The target is a type III effector protein from Ralstonia solanacearum.

Target sequence: MNSLQVGPEAKVPQPQELIGEERAKDLDVRFGSLQPVRTKDGDGIHAWERDEDGRPLVHPSRLVLQDTGGEPPDWTDPDVKKAFDVDALKKNEKRYIWAVSLLGRVFVGEEVPVESSPDSEKQHYQGHPLLVGGGNARICGEFQFDAPSGKLKVVNKSGRYSRYEDRNEAHLLEVGEIVRQAVAPLGLEVETEYLAGKTPEALVLPSLDPSRQTGPAD

Starting minibinder sequence: MDDDEKLEKFLRSAGLSREEIKFLIKILKEAINEIEMDMNQFLQEMQELMKKSKDGEDQKIAELFYILMMVIFFEMVDFLEKIIHQLRKLLREQ

Predicted structure:
Amino acid sequence: MNSLQVGPEAKVPQPQELIGEERAKDLDVRFGSLQPVRTKDGDGIHAWERDEDGRPLVHPSRLVLQDTGGEPPDWTDPDVKKAFDVDALKKNEKRYIWAVSLLGRVFVGEEVPVESSPDSEKQHYQGHPLLVGGGNARICGEFQFDAPSGKLKVVNKSGRYSRYEDRNEAHLLEVGEIVRQAVAPLGLEVETEYLAGKTPEALVLPSLDPSRQTGPAD
Amino acid sequence: MDDDEKLEKFLRSAGLSREEIKFLIKILKEAINEIEMDMNQFLQEMQELMKKSKDGEDQKIAELFYILMMVIFFEMVDFLEKIIHQLRKLLREQ
Repeated sequence: MNSLQVGPEAKVPQPQELIGEERAKDLDVRFGSLQPVRTKDGDGIHAWERDEDGRPLVHPSRLVLQDTGGEPPDWTDPDVKKAFDVDALKKNEKRYIWAVSLLGRVFVGEEVPVESSPDSEKQHYQGHPLLVGGGNARICGEFQFDAPSGKLKVVNKSGRYSRYEDRNEAHLLEVGEIVRQAVAPLGLEVETEYLAGKTPEALVLPSLDPSRQTGPAD
Repeated sequence: MDDDEKLEKFLRSAGLSREEIKFLIKILKEAINEIEMDMNQFLQEMQELMKKSKDGEDQKIAELFYILMMVIFFEMVDFLEKIIHQLRKLLREQ
């Protein structure tokens, strides 16, 4: 082996190998493995999730729920409300999503509807990739509000980050506890709903049918 | 004296008020958030670059740059977390 040979996939360390073995193992157990946005042609980051230069967008109004010390957010702060407006969620006026980052932090933001082109057949959204700048993520999902029970629901619904085989209910329960602590000052109860989403065979090799994009986006 | 002890001694000697400590914790937490986002974007860009590079020299340079920058990002986050830890310790003692 010498300077005449380089194989890109053979030598590149994964990000989790660079954060330290003990930390990476702990985060994998708690939140699932760090996985890329689905990278199949057209499955990953949508055109409307990119800027004019083709770079993935970053969500401009993010809230981080878990930090060192575990203090809940200041819910009177307008910047917190911009990232997670619980009243708007309760009224079904806005949609909110969450993503667990490489470092195990829970990022929250609005899932923003995008004005459709005249030829679009369905509503497009800016979703989970924006919470991590188009990068890798652990378990992700969305918030729902169950009006009959009055509870905030934490659901692992994300087509681009939560359909990996290593995801399980324990990962969602970890996020649920973080959310419970964060919203406790609001007097909200939290429940989790784990969707044992089957990864379509498309995760394996949807390119065997190149005539169609498999399409469920976040 | 190890680096943690040096940092603790420095912060104690600075004579920070409760309000100054709270402000520093706030801005350091915001800095960590931005560093992690920059790291995530960098990772995505490097993965795209390494997929496109078939030239052995370009690939070697990209791998070195990737490793260097990721180490720098993690060291920055680790250091800021240590500062926040020490600041919270001081805040509890006041």

All structures and binding changes described here are computational predictions, not measurements.

## Variant 1: I67K

Where I67K is made, the binder's predicted affinity is preserved. I67, in the binder's third helix, packs against target P13, whereas the lysine only grazes target P15. The binder also shifts on the target, trading contacts with target V12 and G133 for others with G135, N136 and R23. These may offset the lost hydrophobic packing. The starting design remains the current lead.

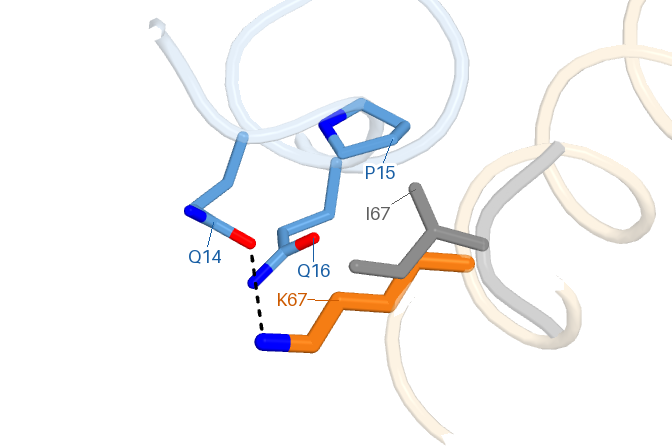
I67K near target Q14, P15 and Q16, with the old binder overlaid on the new pose, the old side chain in gray, the new one in orange and target residues in blue. Dashes in these pictures mark polar contacts in a single prediction; a bond that most other predictions lack is treated as absent in the text.

## Variant 2: K51H

With K51H, the computed affinity for the target stays where it was. Neither lysine nor histidine makes a lasting target contact from this position in the second helix, which probably explains the indifference. The mutation is not kept.

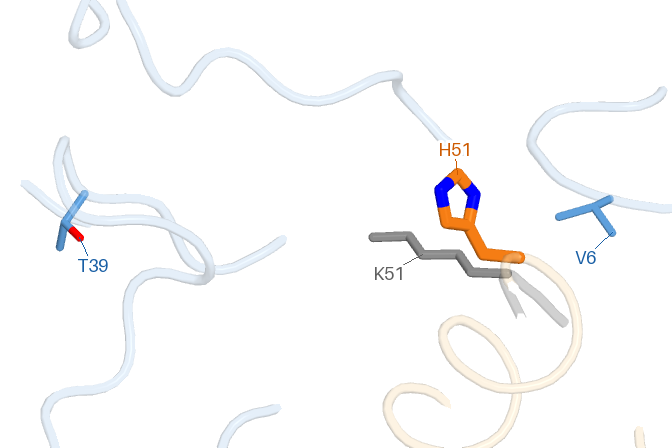
K51H with target V6 and T39.

## Variant 3: E36R

According to the structural model, E36R greatly decreases binding. E36, in the binder's second helix, forms a salt bridge with target R105, hydrogen-bonds to S101 and the backbone of L103, and packs against L103 and F107. With arginine, no reliable bound arrangement is found. The likely cause is loss of the carboxylate that organizes this network, perhaps compounded by a positive charge facing R105. The glutamate stays.

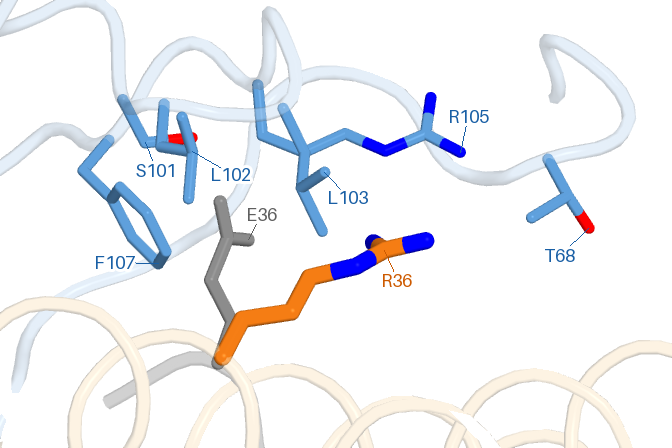
E36R with target S101, L103, R105 and F107.

## Variant 4: E34Y

E34Y leaves predicted affinity diminished relative to the current lead. E34, also in the second helix, forms a salt bridge with target R62. Tyrosine packs against that arginine, and binder N33 gains a hydrogen bond to its backbone, but these apparently cannot replace the charge pairing. The mutation is dropped.

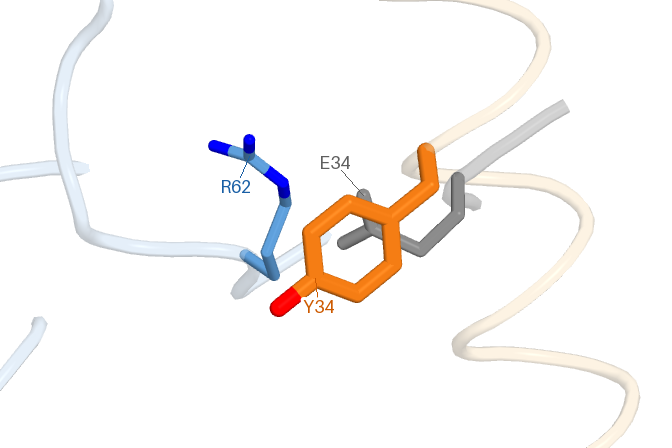
E34Y with target R62.

## Variant 5: Y66W

With Y66W, the modelled complex seems more loosely bound. Y66, in the third helix, packs against target V12, P13 and L18 and hydrogen-bonds to the backbone of P13. Tryptophan keeps all three packing partners but loses the hydrogen bond, and binder E63 loses contact with V12. The tyrosine hydroxyl therefore appears to supply something a larger ring does not. Y66 is retained.

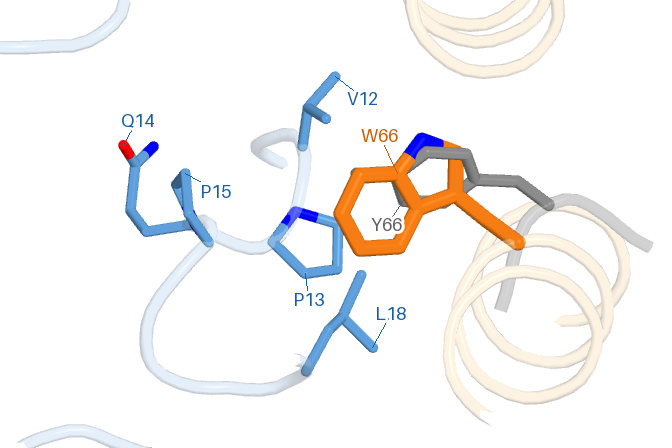
Y66W with target V12, P13 and L18.

## Variant 6: E36S

Where E36S is made, predicted affinity drops sharply. As with arginine, the variant cannot be placed on the target with confidence. Serine is short and neutral, so it can neither reproduce the salt bridge to target R105 nor be expected to span the site around S101, L103 and F107. Because it brings no repelling charge, the two results together suggest that losing the glutamate is damaging in itself. The current lead is unchanged.

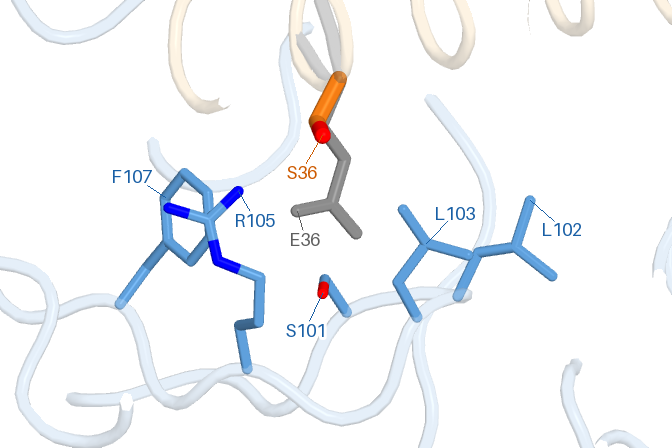
E36S, overlaid on the earlier design's pose, with target S101, L103, R105 and F107.

## Variant 7: V77I

With V77I, the predicted affinity for the target rises. Both side chains pack against target L103 from the third helix. Isoleucine keeps valine's branched, hydrophobic character and adds one carbon, which plausibly fills the space beside the leucine more completely. Elsewhere, binder M39 loses contact with L103 and binder I67 gains one with target V6. This variant becomes the current lead.

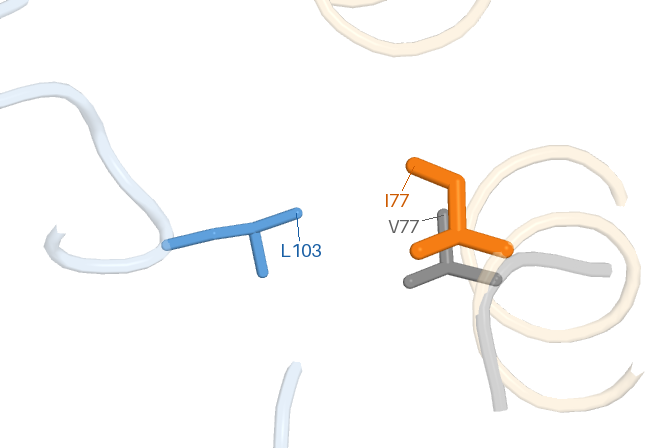
V77I with target L103.

## Variant 8: F74L

According to the model, F74L increases binding. In the current lead, F74 in the third helix packs against target L18, I19, L102 and L103. Leucine keeps only L18 and I19, and binder M39 also loses contact with L102. The contacts alone do not explain the gain, although a smaller, more flexible side chain may sit more comfortably among these aliphatic residues. F74L joins V77I in the current lead.

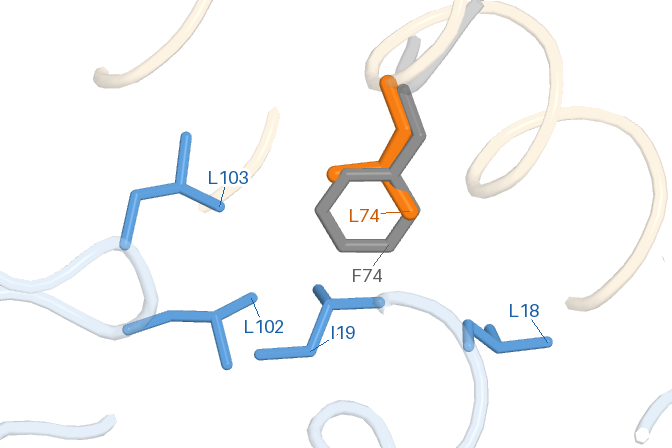
F74L with target L18, I19, L102 and L103.

## Variant 9: M37F

M37F retains the predicted affinity of the current lead. M37, in the second helix, lies against target V58, R62, L131 and V132. Phenylalanine keeps these partners and adds G133. Binder E48 gains a salt bridge to target R50, while packing is lost between binder Q41, Y66 and I84 and target V58, P13 and T68, respectively. This largely hydrophobic patch seems to accept either bulky nonpolar residue. Methionine stays.

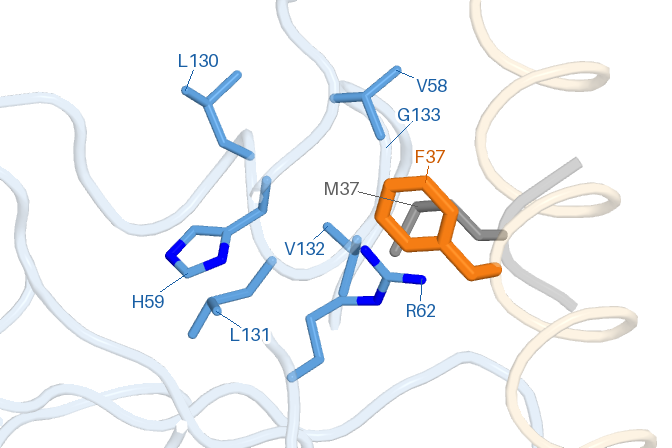
M37F with target V58, R62, L131, V132 and G133.

## Variant 10: K60R

With K60R, the predicted complex seems just as tightly bound. The exchange preserves a positive charge at a third-helix position where neither residue steadily touches the target. Binder I84 loses its packing against target T68 without evident cost. The mutation is not carried forward.

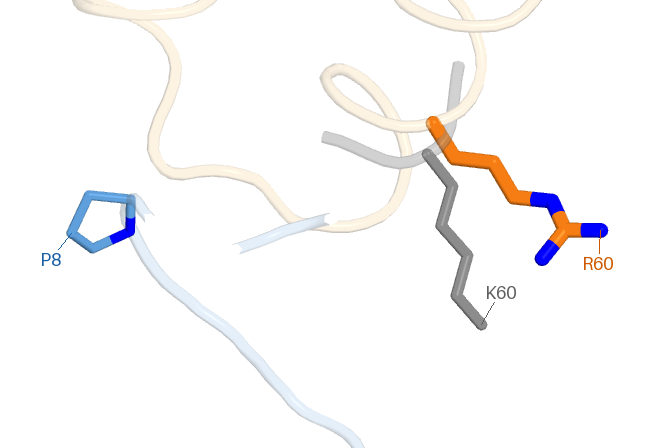
K60R with target P8.

## Variant 11: E75S

Where E75S is made, computed affinity holds steady. Neither residue at this third-helix position has a persistent partner on the target. Binder I84 and R88 lose their packing and backbone hydrogen bond, respectively, with target T68, hinting that those contacts contribute little. The current lead keeps E75.

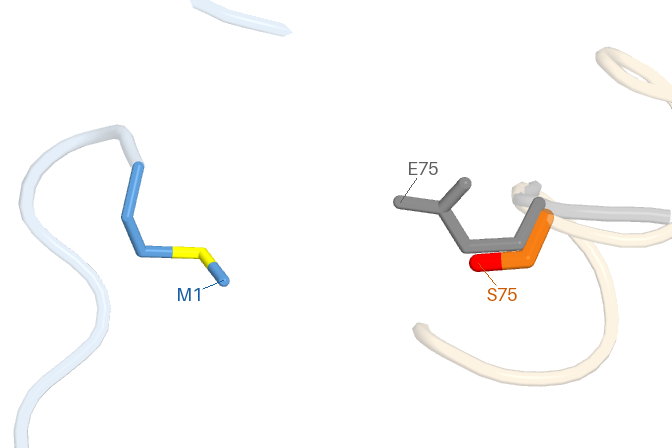
E75S with target M1.

## Variant 12: N40G

With N40G, the binder's predicted affinity rises. N40, in the second helix, only brushes target V132 and G135. Glycine lies in light contact with the whole stretch from V132 to G135. Binder Q41 gains packing and a hydrogen bond with target R55, and binder N33 now packs against target F107, while the binder's Q44 and R88 lose contacts with target G135 and E71, respectively.

Glycine usually destabilizes a helix, but here removing the side chain may let the helix settle closer to the target's glycine-rich loop, improving its neighbors' contacts. N40G joins V77I and F74L in the current lead.

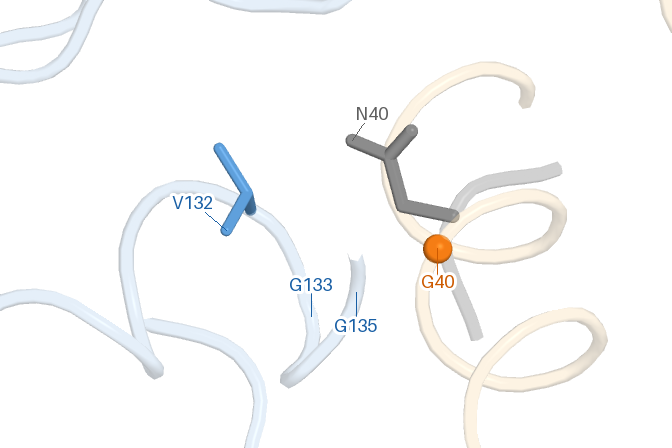
N40G with target V132, G133 and G135.

## Variant 13: Q44Y

In the model, Q44Y leaves binding essentially unaffected. Q44, in the second helix, packs against target I45, P56 and G134. Tyrosine keeps these contacts and adds hydrogen bonds to target D43 and R50. However, binder Q41 loses its hydrogen bond to target R55, and binder E48 its salt bridge to R50. The polar gains and losses may simply cancel, and Q44 is kept.

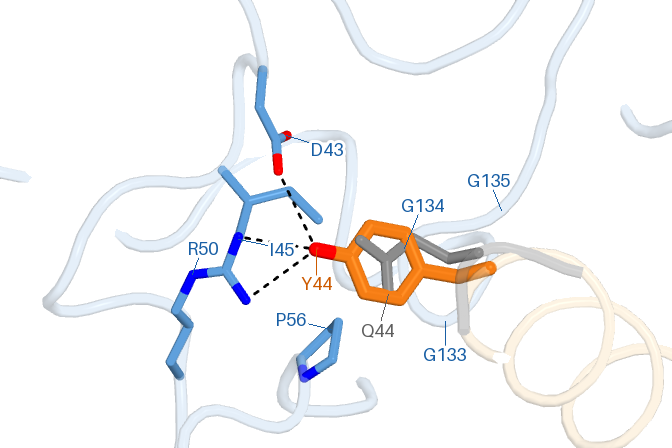
Q44Y with target D43, I45, R50, P56 and G134.

## Variant 14: Y66E

Y66E leaves predicted affinity far below that of the current lead. Here binder Y66 packs against target V12 and hydrogen-bonds to the backbone of P13. Glutamate does neither, and merely packs against P13. The binder shifts, gaining a salt bridge from its K26 to target D79 but losing its L43 contact with target P15 and its Q47 hydrogen bond to target N136.

Both replacements for Y66 forfeit the backbone hydrogen bond. Glutamate also puts a charge where an aromatic ring met nonpolar residues, which may explain its heavier penalty. Tyrosine stays.

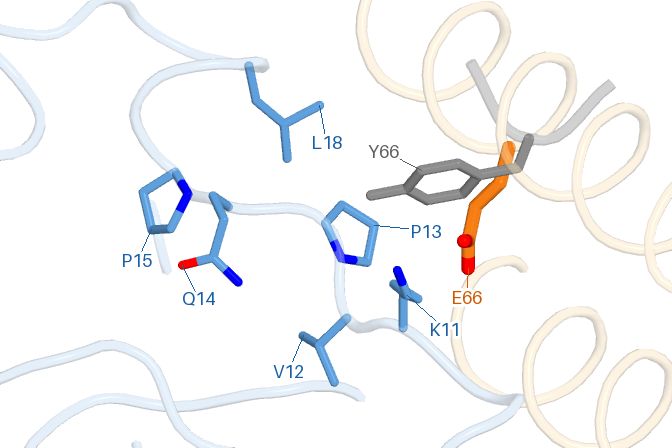
Y66E with target V12, P13, P15 and L18.

## Variant 15: L64N

With L64N, the modelled complex seems as tightly bound as before. Neither residue at this third-helix position makes a stable target contact, so the switch from hydrophobic to polar probably goes unfelt at the interface. The mutation is not adopted.

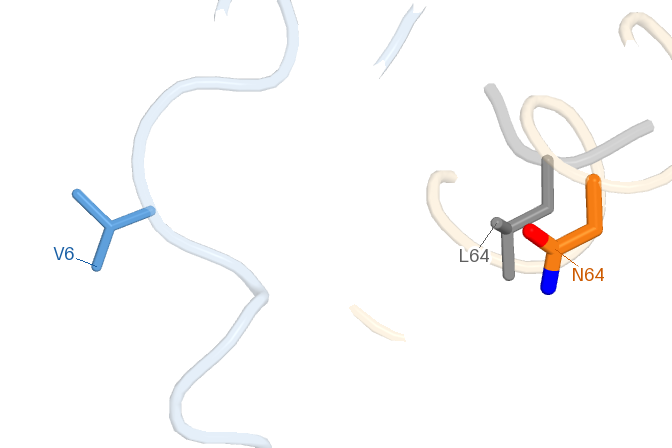
L64N with target V6.

## Variant 16: R88H

Where R88H is made, predicted affinity is preserved. R88, late in the third helix, forms a salt bridge with target D67, packs against T68 and hydrogen-bonds to its backbone. The shorter histidine gives all this up and only grazes target G69. The contacts do not explain the tolerance, though salt bridges exposed to water often contribute little. R88 remains in the current lead.

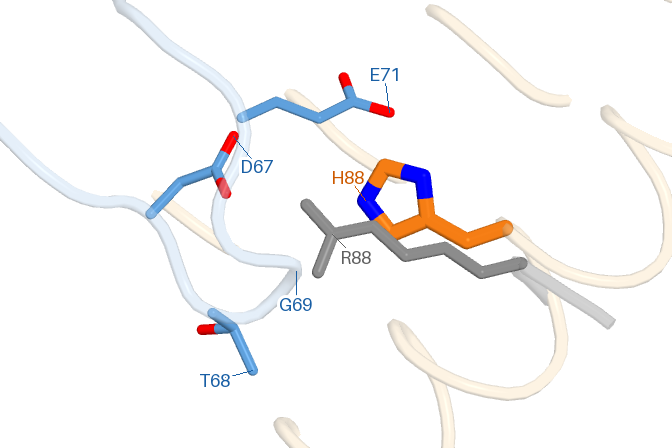
R88H with target D67, T68 and G69.

## Variant 17: E48N

With E48N, the computed affinity stays where it was. E48, in the second helix, forms a salt bridge with target R50 but also lies near the like charge of target D43. Neutral asparagine removes both attraction and repulsion, barely reaching D43, while binder Q44 gains a hydrogen bond to that aspartate. The effects plausibly balance, and the mutation is not kept.

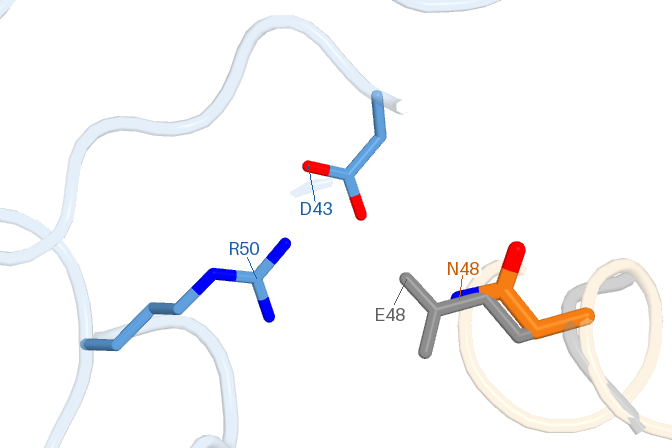
E48N with target D43 and R50.

## The resulting design

The best design carries N40G, F74L and V77I. It is predicted to bind far better than the starting design, and its interface is modelled with confidence.

Final sequence: MDDDEKLEKFLRSAGLSREEIKFLIKILKEAINEIEMDMGQFLQEMQELMKKSKDGEDQKIAELFYILMMVIFLEMIDFLEKIIHQLRKLLREQ

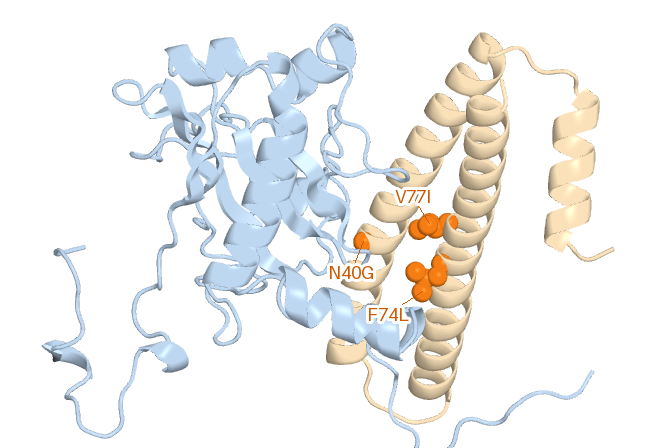
The final complex, with the target in pale blue, the binder in pale orange and the positions that differ from the start as orange spheres.

## What the target wants

The predictions favor a binder built around two especially sensitive positions: a glutamate at 36, engaging target S101 and R105, and a tyrosine at 66, packing against target V12 and hydrogen-bonding to the backbone of P13. An acidic residue at 34, paired with target R62, supports them.

Around these, fit appears to matter more than the number of contacts. The model prefers isoleucine to valine at binder position 77, against target L103, and leucine to phenylalanine at 74, against target L18 and I19. It favors glycine over asparagine at 40, facing the target's V132 to G135 stretch, and accepts methionine or phenylalanine at 37. Binder positions 44, 48, 67 and 88 touch the target but tolerate the replacements tried, as do the noncontacting positions 51, 60, 64 and 75.

The predictions argue against removing the negative charge at 34 or 36, and against exchanging Y66 for either a larger ring or an acid.